Side-chain edits in a minibinder against the flagellar rod protein FlgB

The starting design is a helical minibinder of 63 residues, modelled against the flagellar basal body rod protein FlgB from Verrucomicrobiota.

Target sequence: MIDGLFASANYQGVKKMLDATVLRQEAIASNLANIETPNYKRVDVAPAFATELSRAIAGGVVSNVQQLKPTVSVDQSAVAQNRDGNTVQLEKELTHLQKNMVAHHLQTQMITGTLSKLRSAIQTR

Starting binder sequence: MSPSFQVVVEAAEASPPFKEAVKNPSPRSFRRLDRLTRKIGPKFDQEEFARIIRERLRRARAQ

Binder helix 1 lies against two helical stretches of the target. Its P3 rests on target M101, S4 on target L97, V7 on target Q25, A29 and L97, and A11 on target A29, L32 and A33. In the following loop, binder S15 meets target A33. From helix 3, binder K39 and I40 both contact the target loop residue I35, and I40 also reaches target L90. Every structure and effect reported here comes from computational prediction, and none is measured.

1. The V7E mutant is predicted to bind the target worse than the starting design. The valine sits against target Q25, A29 and L97, whereas the glutamate version cannot be placed reliably. A likely reason is the cost of stripping water from a carboxylate on a mostly nonpolar surface. V7 stays.

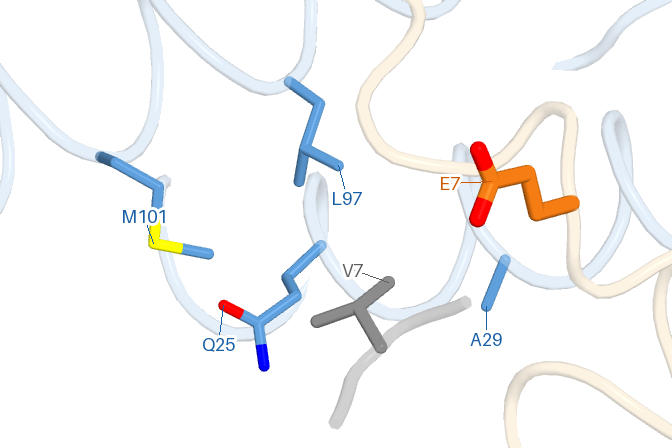
V7E laid onto the earlier design's pose, with the old side chain in gray, the new one in orange, and target Q25, A29, L97 and M101 in blue. These views use one predicted model apiece and draw its polar contacts as dashes; the text counts only contacts that most of the models share.

2. For P16H, the computed outcome against the starting design is negative for binding. Binder P16 opens helix 2 and only grazes target A33, N34 and T37. With histidine there, the complex has no dependable arrangement. Such light contacts explain little, and the loss may reflect the way proline restrains the backbone. The edit is dropped.

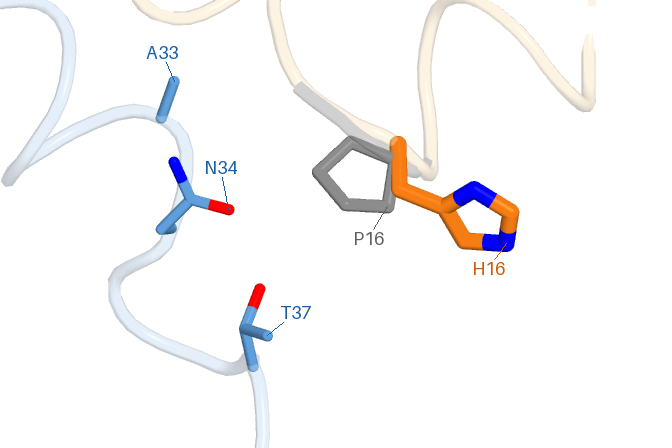
P16H beside target A33, N34 and T37.

3. Predicted affinity for P16D declines from that of the starting design. The proline's light touch on target A33, N34 and T37 gives way to an uncertain binding position. Aspartate is often comfortable at the start of a helix, so the result suggests a preference for the shape or rigidity of the proline ring. The starting design remains the best design so far.

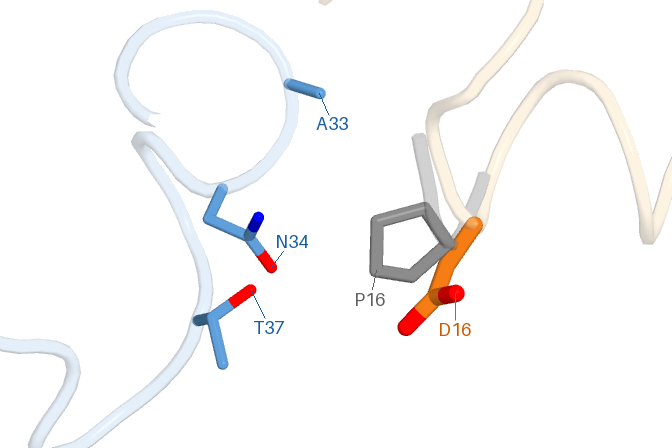
P16D with target A33, N34 and T37.

4. The S4V+V9I+I40L mutant is predicted to bind far better than the best design so far. Binder V4 keeps the serine's contact with target L97, now with a nonpolar side chain suited to leucine. L40 lies on target L32 and I35, where I40 lay on I35 and L90. Position 9 has no consistent target contact before or after, and binder V7 loses target Q25. Better hydrophobic packing at 4 and 40 is plausible, but the individual contributions are not separated. All three edits carry forward.

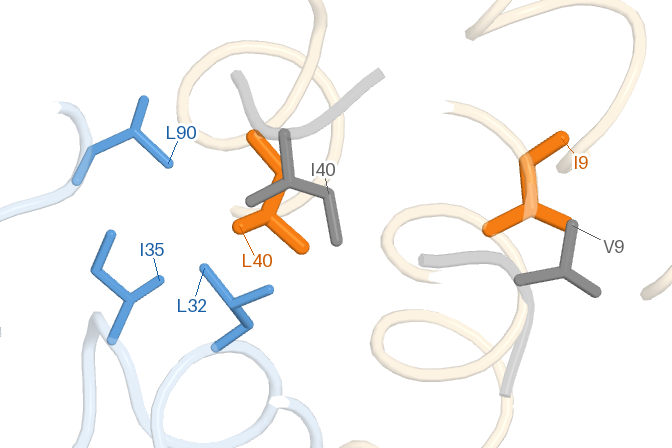
I40L and V9I, shown with target L32, I35 and L90.

5. Against the best design so far, V7N is computed to be strongly negative for binding. V7 rests on target L97, and the asparagine mutant finds no convincing position on the target. Asparagine is uncharged and close to valine in size, so this result and V7E together suggest that the site disfavors polar groups even without a charge. V7 is retained.

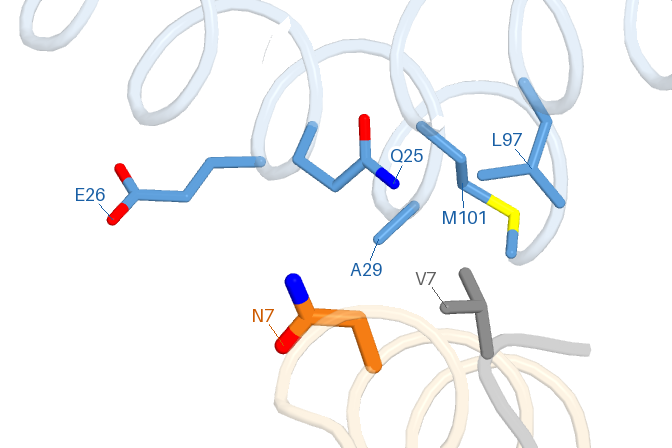
V7N among target Q25, E26, A29, L97 and M101.

6. Predicted affinity for R35K shows no real departure from the best design so far. On binder helix 3, R35 only brushes target E36, while K35 forms a salt bridge with it. An ion pair open to solvent may gain little over each charge simply being hydrated, which could explain the result. The edit is not kept.

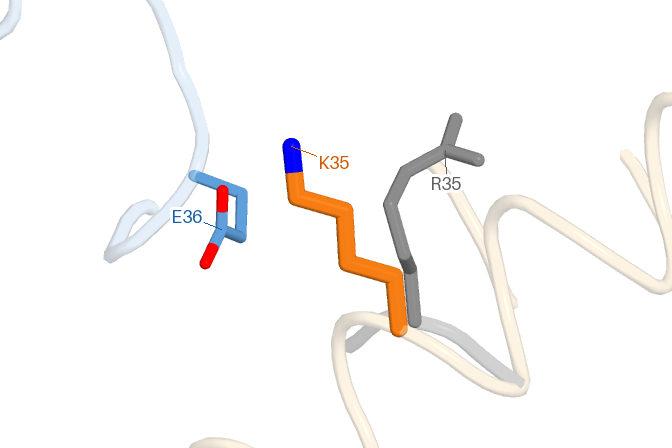
R35K next to target E36.

7. The V4D+L40M mutant is expected to bind far worse than the best design so far. Beforehand, binder V4 contacts target L97 and binder L40 contacts target L32 and I35; afterwards, the complex is too uncertain to assign contacts. Aspartate brings a charge to a nonpolar contact, and methionine is more flexible than leucine. Either could contribute, and both are discarded.

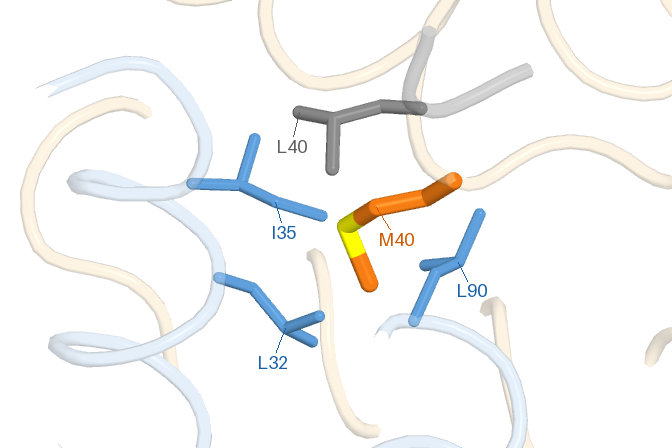
L40M with target L32, I35 and L90.

8. For R32E+L36V, the computed outcome is about flat for binding relative to the best design so far. Binder position 32 makes no lasting target contact with either charge. V36 sits against target E36 as L36 did, and binder A11 loses its contact with target A29. The interface appears to tolerate the charge reversal and the shorter side chain together. Neither edit is adopted from this mutant.

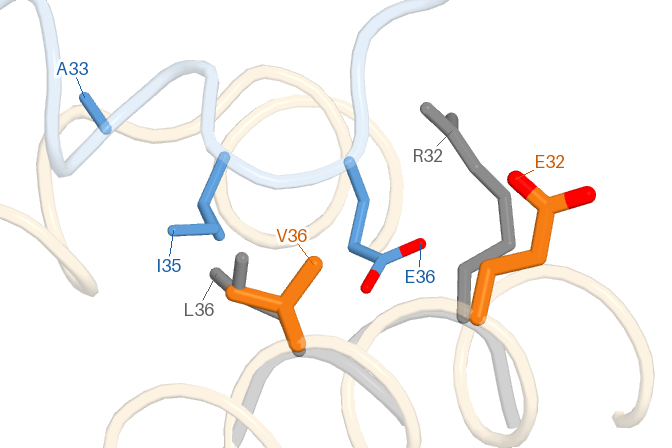
L36V and R32E, shown with target A33, I35 and E36.

9. Predicted affinity for F5D+P16E+L40I falls steeply from the best design so far. Binder F5 has no regular target partner, P16 skims target A33, N34 and T37, and L40 covers target L32 and I35. The mutant has no well-defined binding mode. Losing the aromatic ring or the proline might disturb the binder's own fold, and position 40 reverts to its starting residue, but these effects cannot be told apart. None is kept.

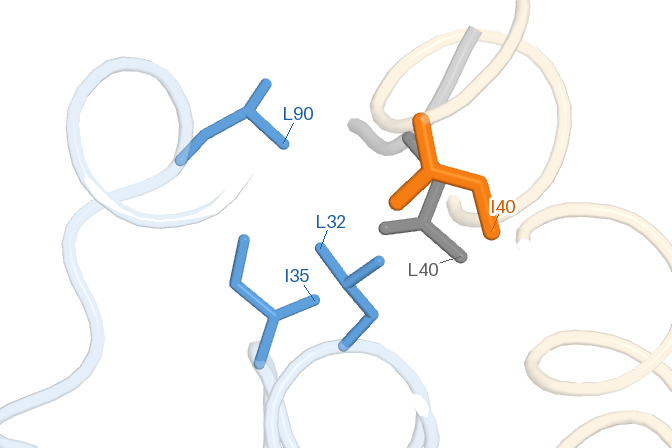
L40I with target L32, I35 and L90.

10. The L36V+K39R mutant is predicted to bind better than the best design so far. K39 lies against target I35 and E36; R39 keeps the I35 contact and forms a salt bridge with E36. Binder position 36 still contacts target E36, and binder A11 again loses target A29. Arginine's flat guanidinium group pairs well with a carboxylate, making the bridge a plausible source of the gain, although neither edit is tested alone. Both carry forward.

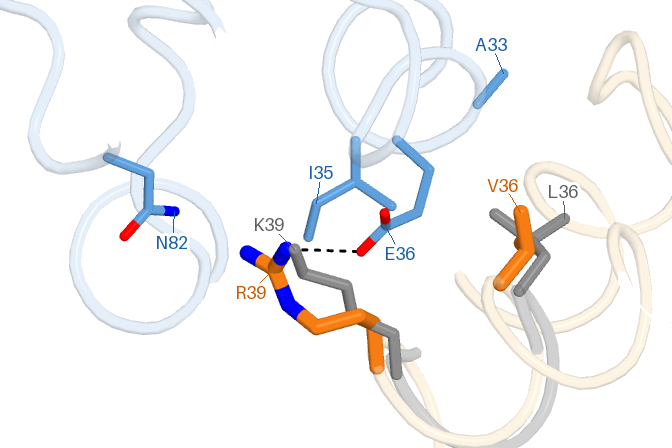
K39R and L36V near target A33, I35, E36 and N82.

11. Compared with the best design so far, A14S+V36L+L40R is computed to be strongly negative for binding. Binder A14 lightly touches target A33, V36 meets target E36, and L40 lies on target L32 and I35. No trustworthy complex emerges for the mutant. Earlier designs accommodate leucine at 36, so a charged arginine on the L32 and I35 patch is a more natural suspect, though it is not isolated. The edits are dropped.

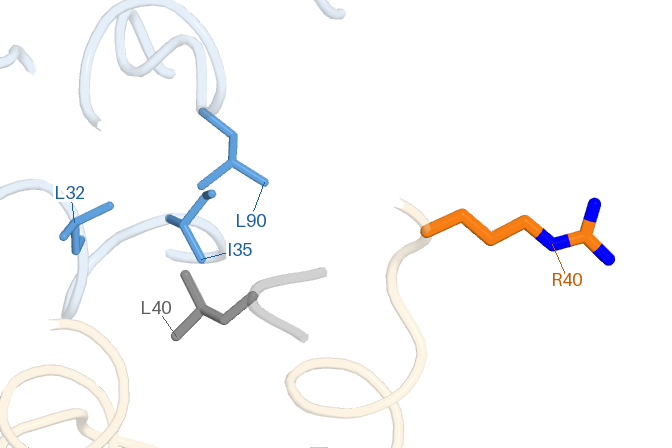
L40R laid onto the earlier design's pose, with target L32, I35 and L90.

12. Modelled affinity for P16K declines from the best design so far. The proline's marginal contacts with target A33, N34 and T37 disappear, and lysine forms no stable ones of its own. Histidine, aspartate and lysine each lose ground here despite their different charges, which points to the removal of proline as the shared cause. P16 stays.

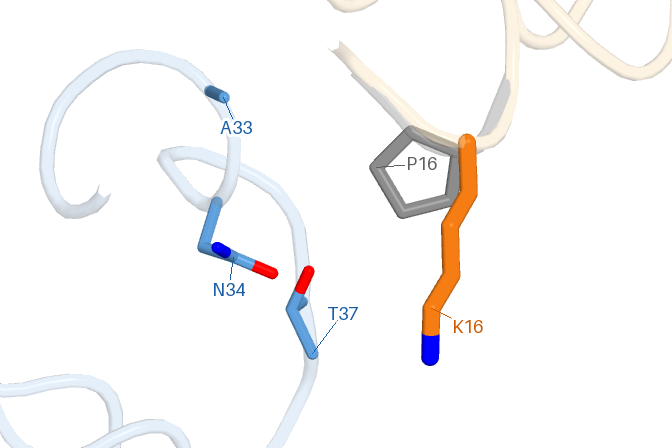
P16K beside target A33, N34 and T37.

13. The V4E mutant is predicted to bind worse than the best design so far. In that design, V4 contacts target L97 and M101, whereas E4 leaves both and lies against target Q98. The glutamate seems to favor the polar neighbor at the expense of hydrophobic packing. V4 is retained.

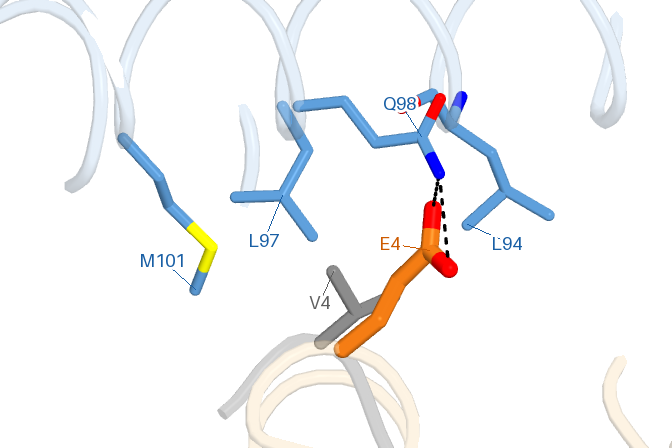
V4E with target L94, L97, Q98 and M101.

14. For V7E, now made in the best design so far, the computed outcome is strongly negative for binding. V7 contacts target L97, and the glutamate again leaves the binder without a credible placement. The edits accumulated elsewhere do not appear to offset a charge at this nonpolar contact, and the valine stays.

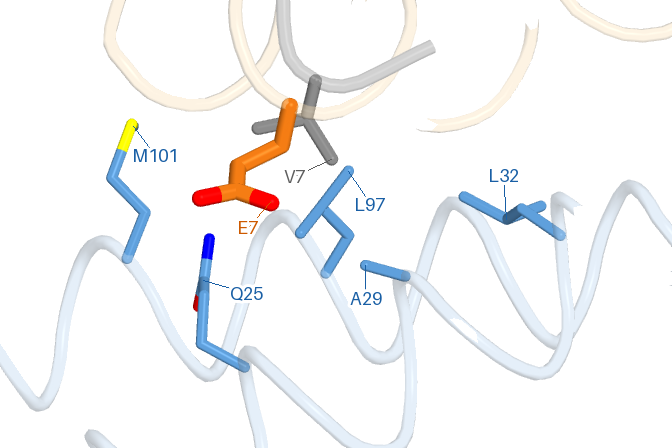
V7E among target Q25, A29, L32, L97 and M101.

15. Predicted affinity for V36S+R39Y drops far below that of the best design so far. Binder V36 rests on target E36, while R39 lies on target I35 and pairs with the E36 carboxylate. The mutant's position on the target is unresolved. Tyrosine cannot supply the positive charge and serine offers less packing surface, so both edits may weaken the hold on this target loop. Neither is kept.

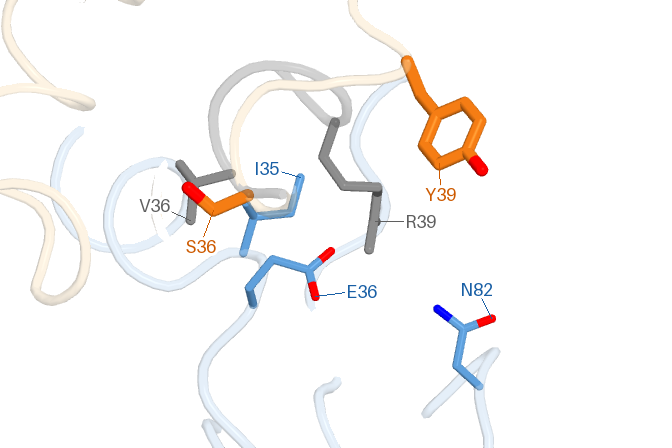
R39Y and V36S laid onto the earlier design's pose, with target I35, E36 and N82.

16. The P42S mutant is predicted to bind better than the best design so far. P42, at the end of binder helix 3, has no persistent target contact, and S42 only just reaches target L90. The larger changes lie elsewhere: binder K43 gains packing and a salt bridge with target E91, and binder V7 gains target M101. Removing the proline may relax the backbone so that the following loop can settle against the target. P42S carries forward.

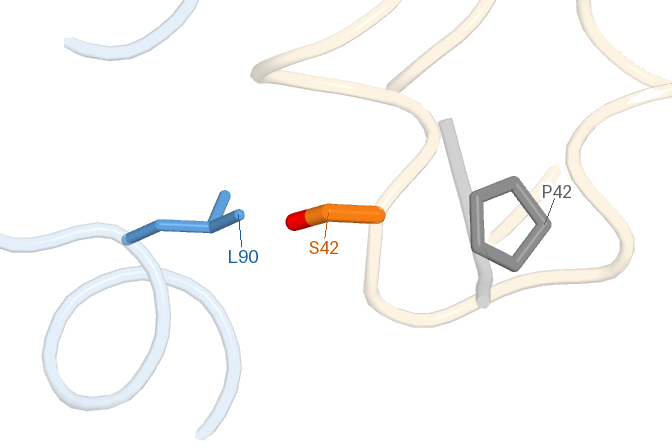
P42S near target L90.

17. For V4I+V8I+K43W, the computed outcome against the best design so far is negative for binding. I4 adds target Q98 to the valine's L97 and M101 contacts, and I8 packs against target L32 and L94, which V8 scarcely reaches. W43 keeps the lysine's contacts with target L90, E91 and L94 but lacks its salt bridge to E91. Elsewhere, binder V7 loses target M101, binder R35 loses target E36, and binder F44 loses target L94. The missing charge, crowding by larger side chains, or both may outweigh the added packing. The edits are discarded.

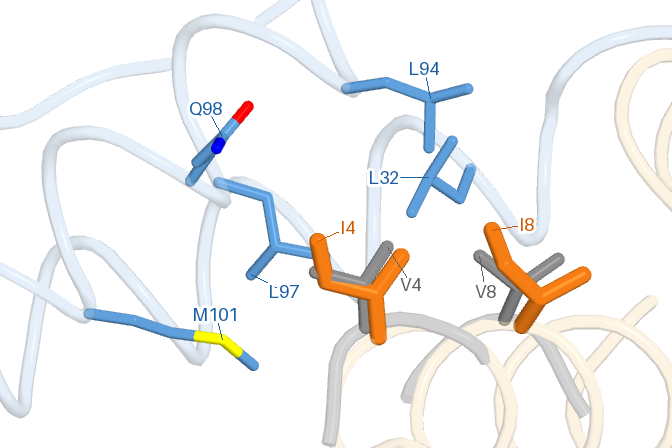
V4I and V8I with target L32, L94, L97, Q98 and M101.

18. Expected affinity for S15W+R39Y declines sharply from the best design so far. Binder S15 sits on target A33, while R39 packs against target I35, hydrogen bonds to its backbone and forms the salt bridge with target E36. The mutant yields no reliable complex. Tryptophan may be too bulky for the serine's place, and tyrosine cannot reproduce the ion pair. Since R39Y again comes with another edit, its share remains uncertain. Neither edit is adopted.

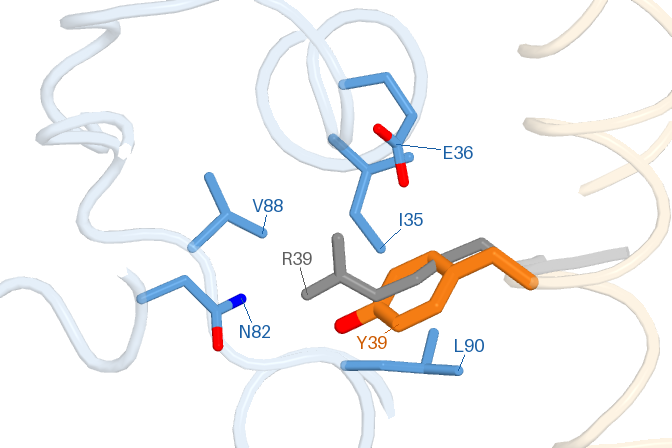
R39Y laid onto the earlier design's pose, with target I35, E36, N82, V88 and L90.

19. The V4F+A11L mutant is predicted to bind far worse than the best design so far. Binder V4 fits against target L97 and M101, and binder A11 against target L32 and A33; with both enlarged, the binder cannot be positioned with confidence. The replacements are still hydrophobic, so excess bulk at one or both sites, holding helix 1 off the target, is a reasonable inference. Both edits are dropped.

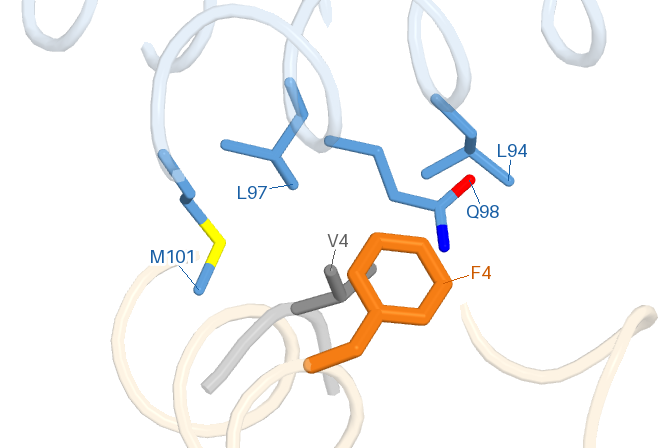
V4F with target L94, L97, Q98 and M101.

The best design overall is mutant 16, which differs from the start by S4V+V9I+L36V+K39R+I40L+P42S. It is predicted to bind far better than the starting design, and its interface is modelled with confidence.

Final binder sequence: MSPVFQVVIEAAEASPPFKEAVKNPSPRSFRRLDRVTRRLGSKFDQEEFARIIRERLRRARAQ

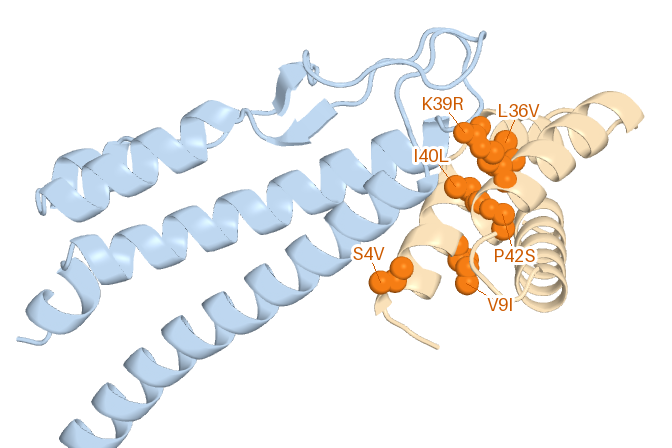
The whole final complex, with the target in pale blue, the binder in pale orange, and side chains that differ from the start as orange spheres.

Against FlgB, the predictions favor compact nonpolar side chains along binder helix 1. P3, V4 and V7 together cover target L97 and M101, and A11 sits on target L32 and A33, with the small S15 also on A33. The evidence is clearest at binder positions 4 and 7, where each charged or polar replacement of valine tried alone lowers predicted binding. Mutants with added bulk on this face also fare worse, although each contains several edits.

Around the target's I35 and E36 loop, the predictions favor hydrophobic packing beside a positive charge. Binder L40 covers target L32 and I35, binder R39 engages both the I35 backbone and the E36 carboxylate, and binder R35 and V36 lie against E36. Support for L40 and R39 comes from combined edits. Further along, serine is preferred to proline at binder position 42, in a design where binder K43 pairs with target E91 and lies across target L90 and L94, and binder F44 also meets L94.

The predictions argue against charge at binder position 4, polar groups at 7 and replacing the proline at 16. Less directly, they disfavor bulky residues at 4, 11 and 15, a charge at 40, and losing the positive charge at 39 or 43. An extra contact does not by itself improve predicted binding: the favored binder fits modestly sized side chains to the target's nonpolar surface and places basic ones beside target E36 and E91.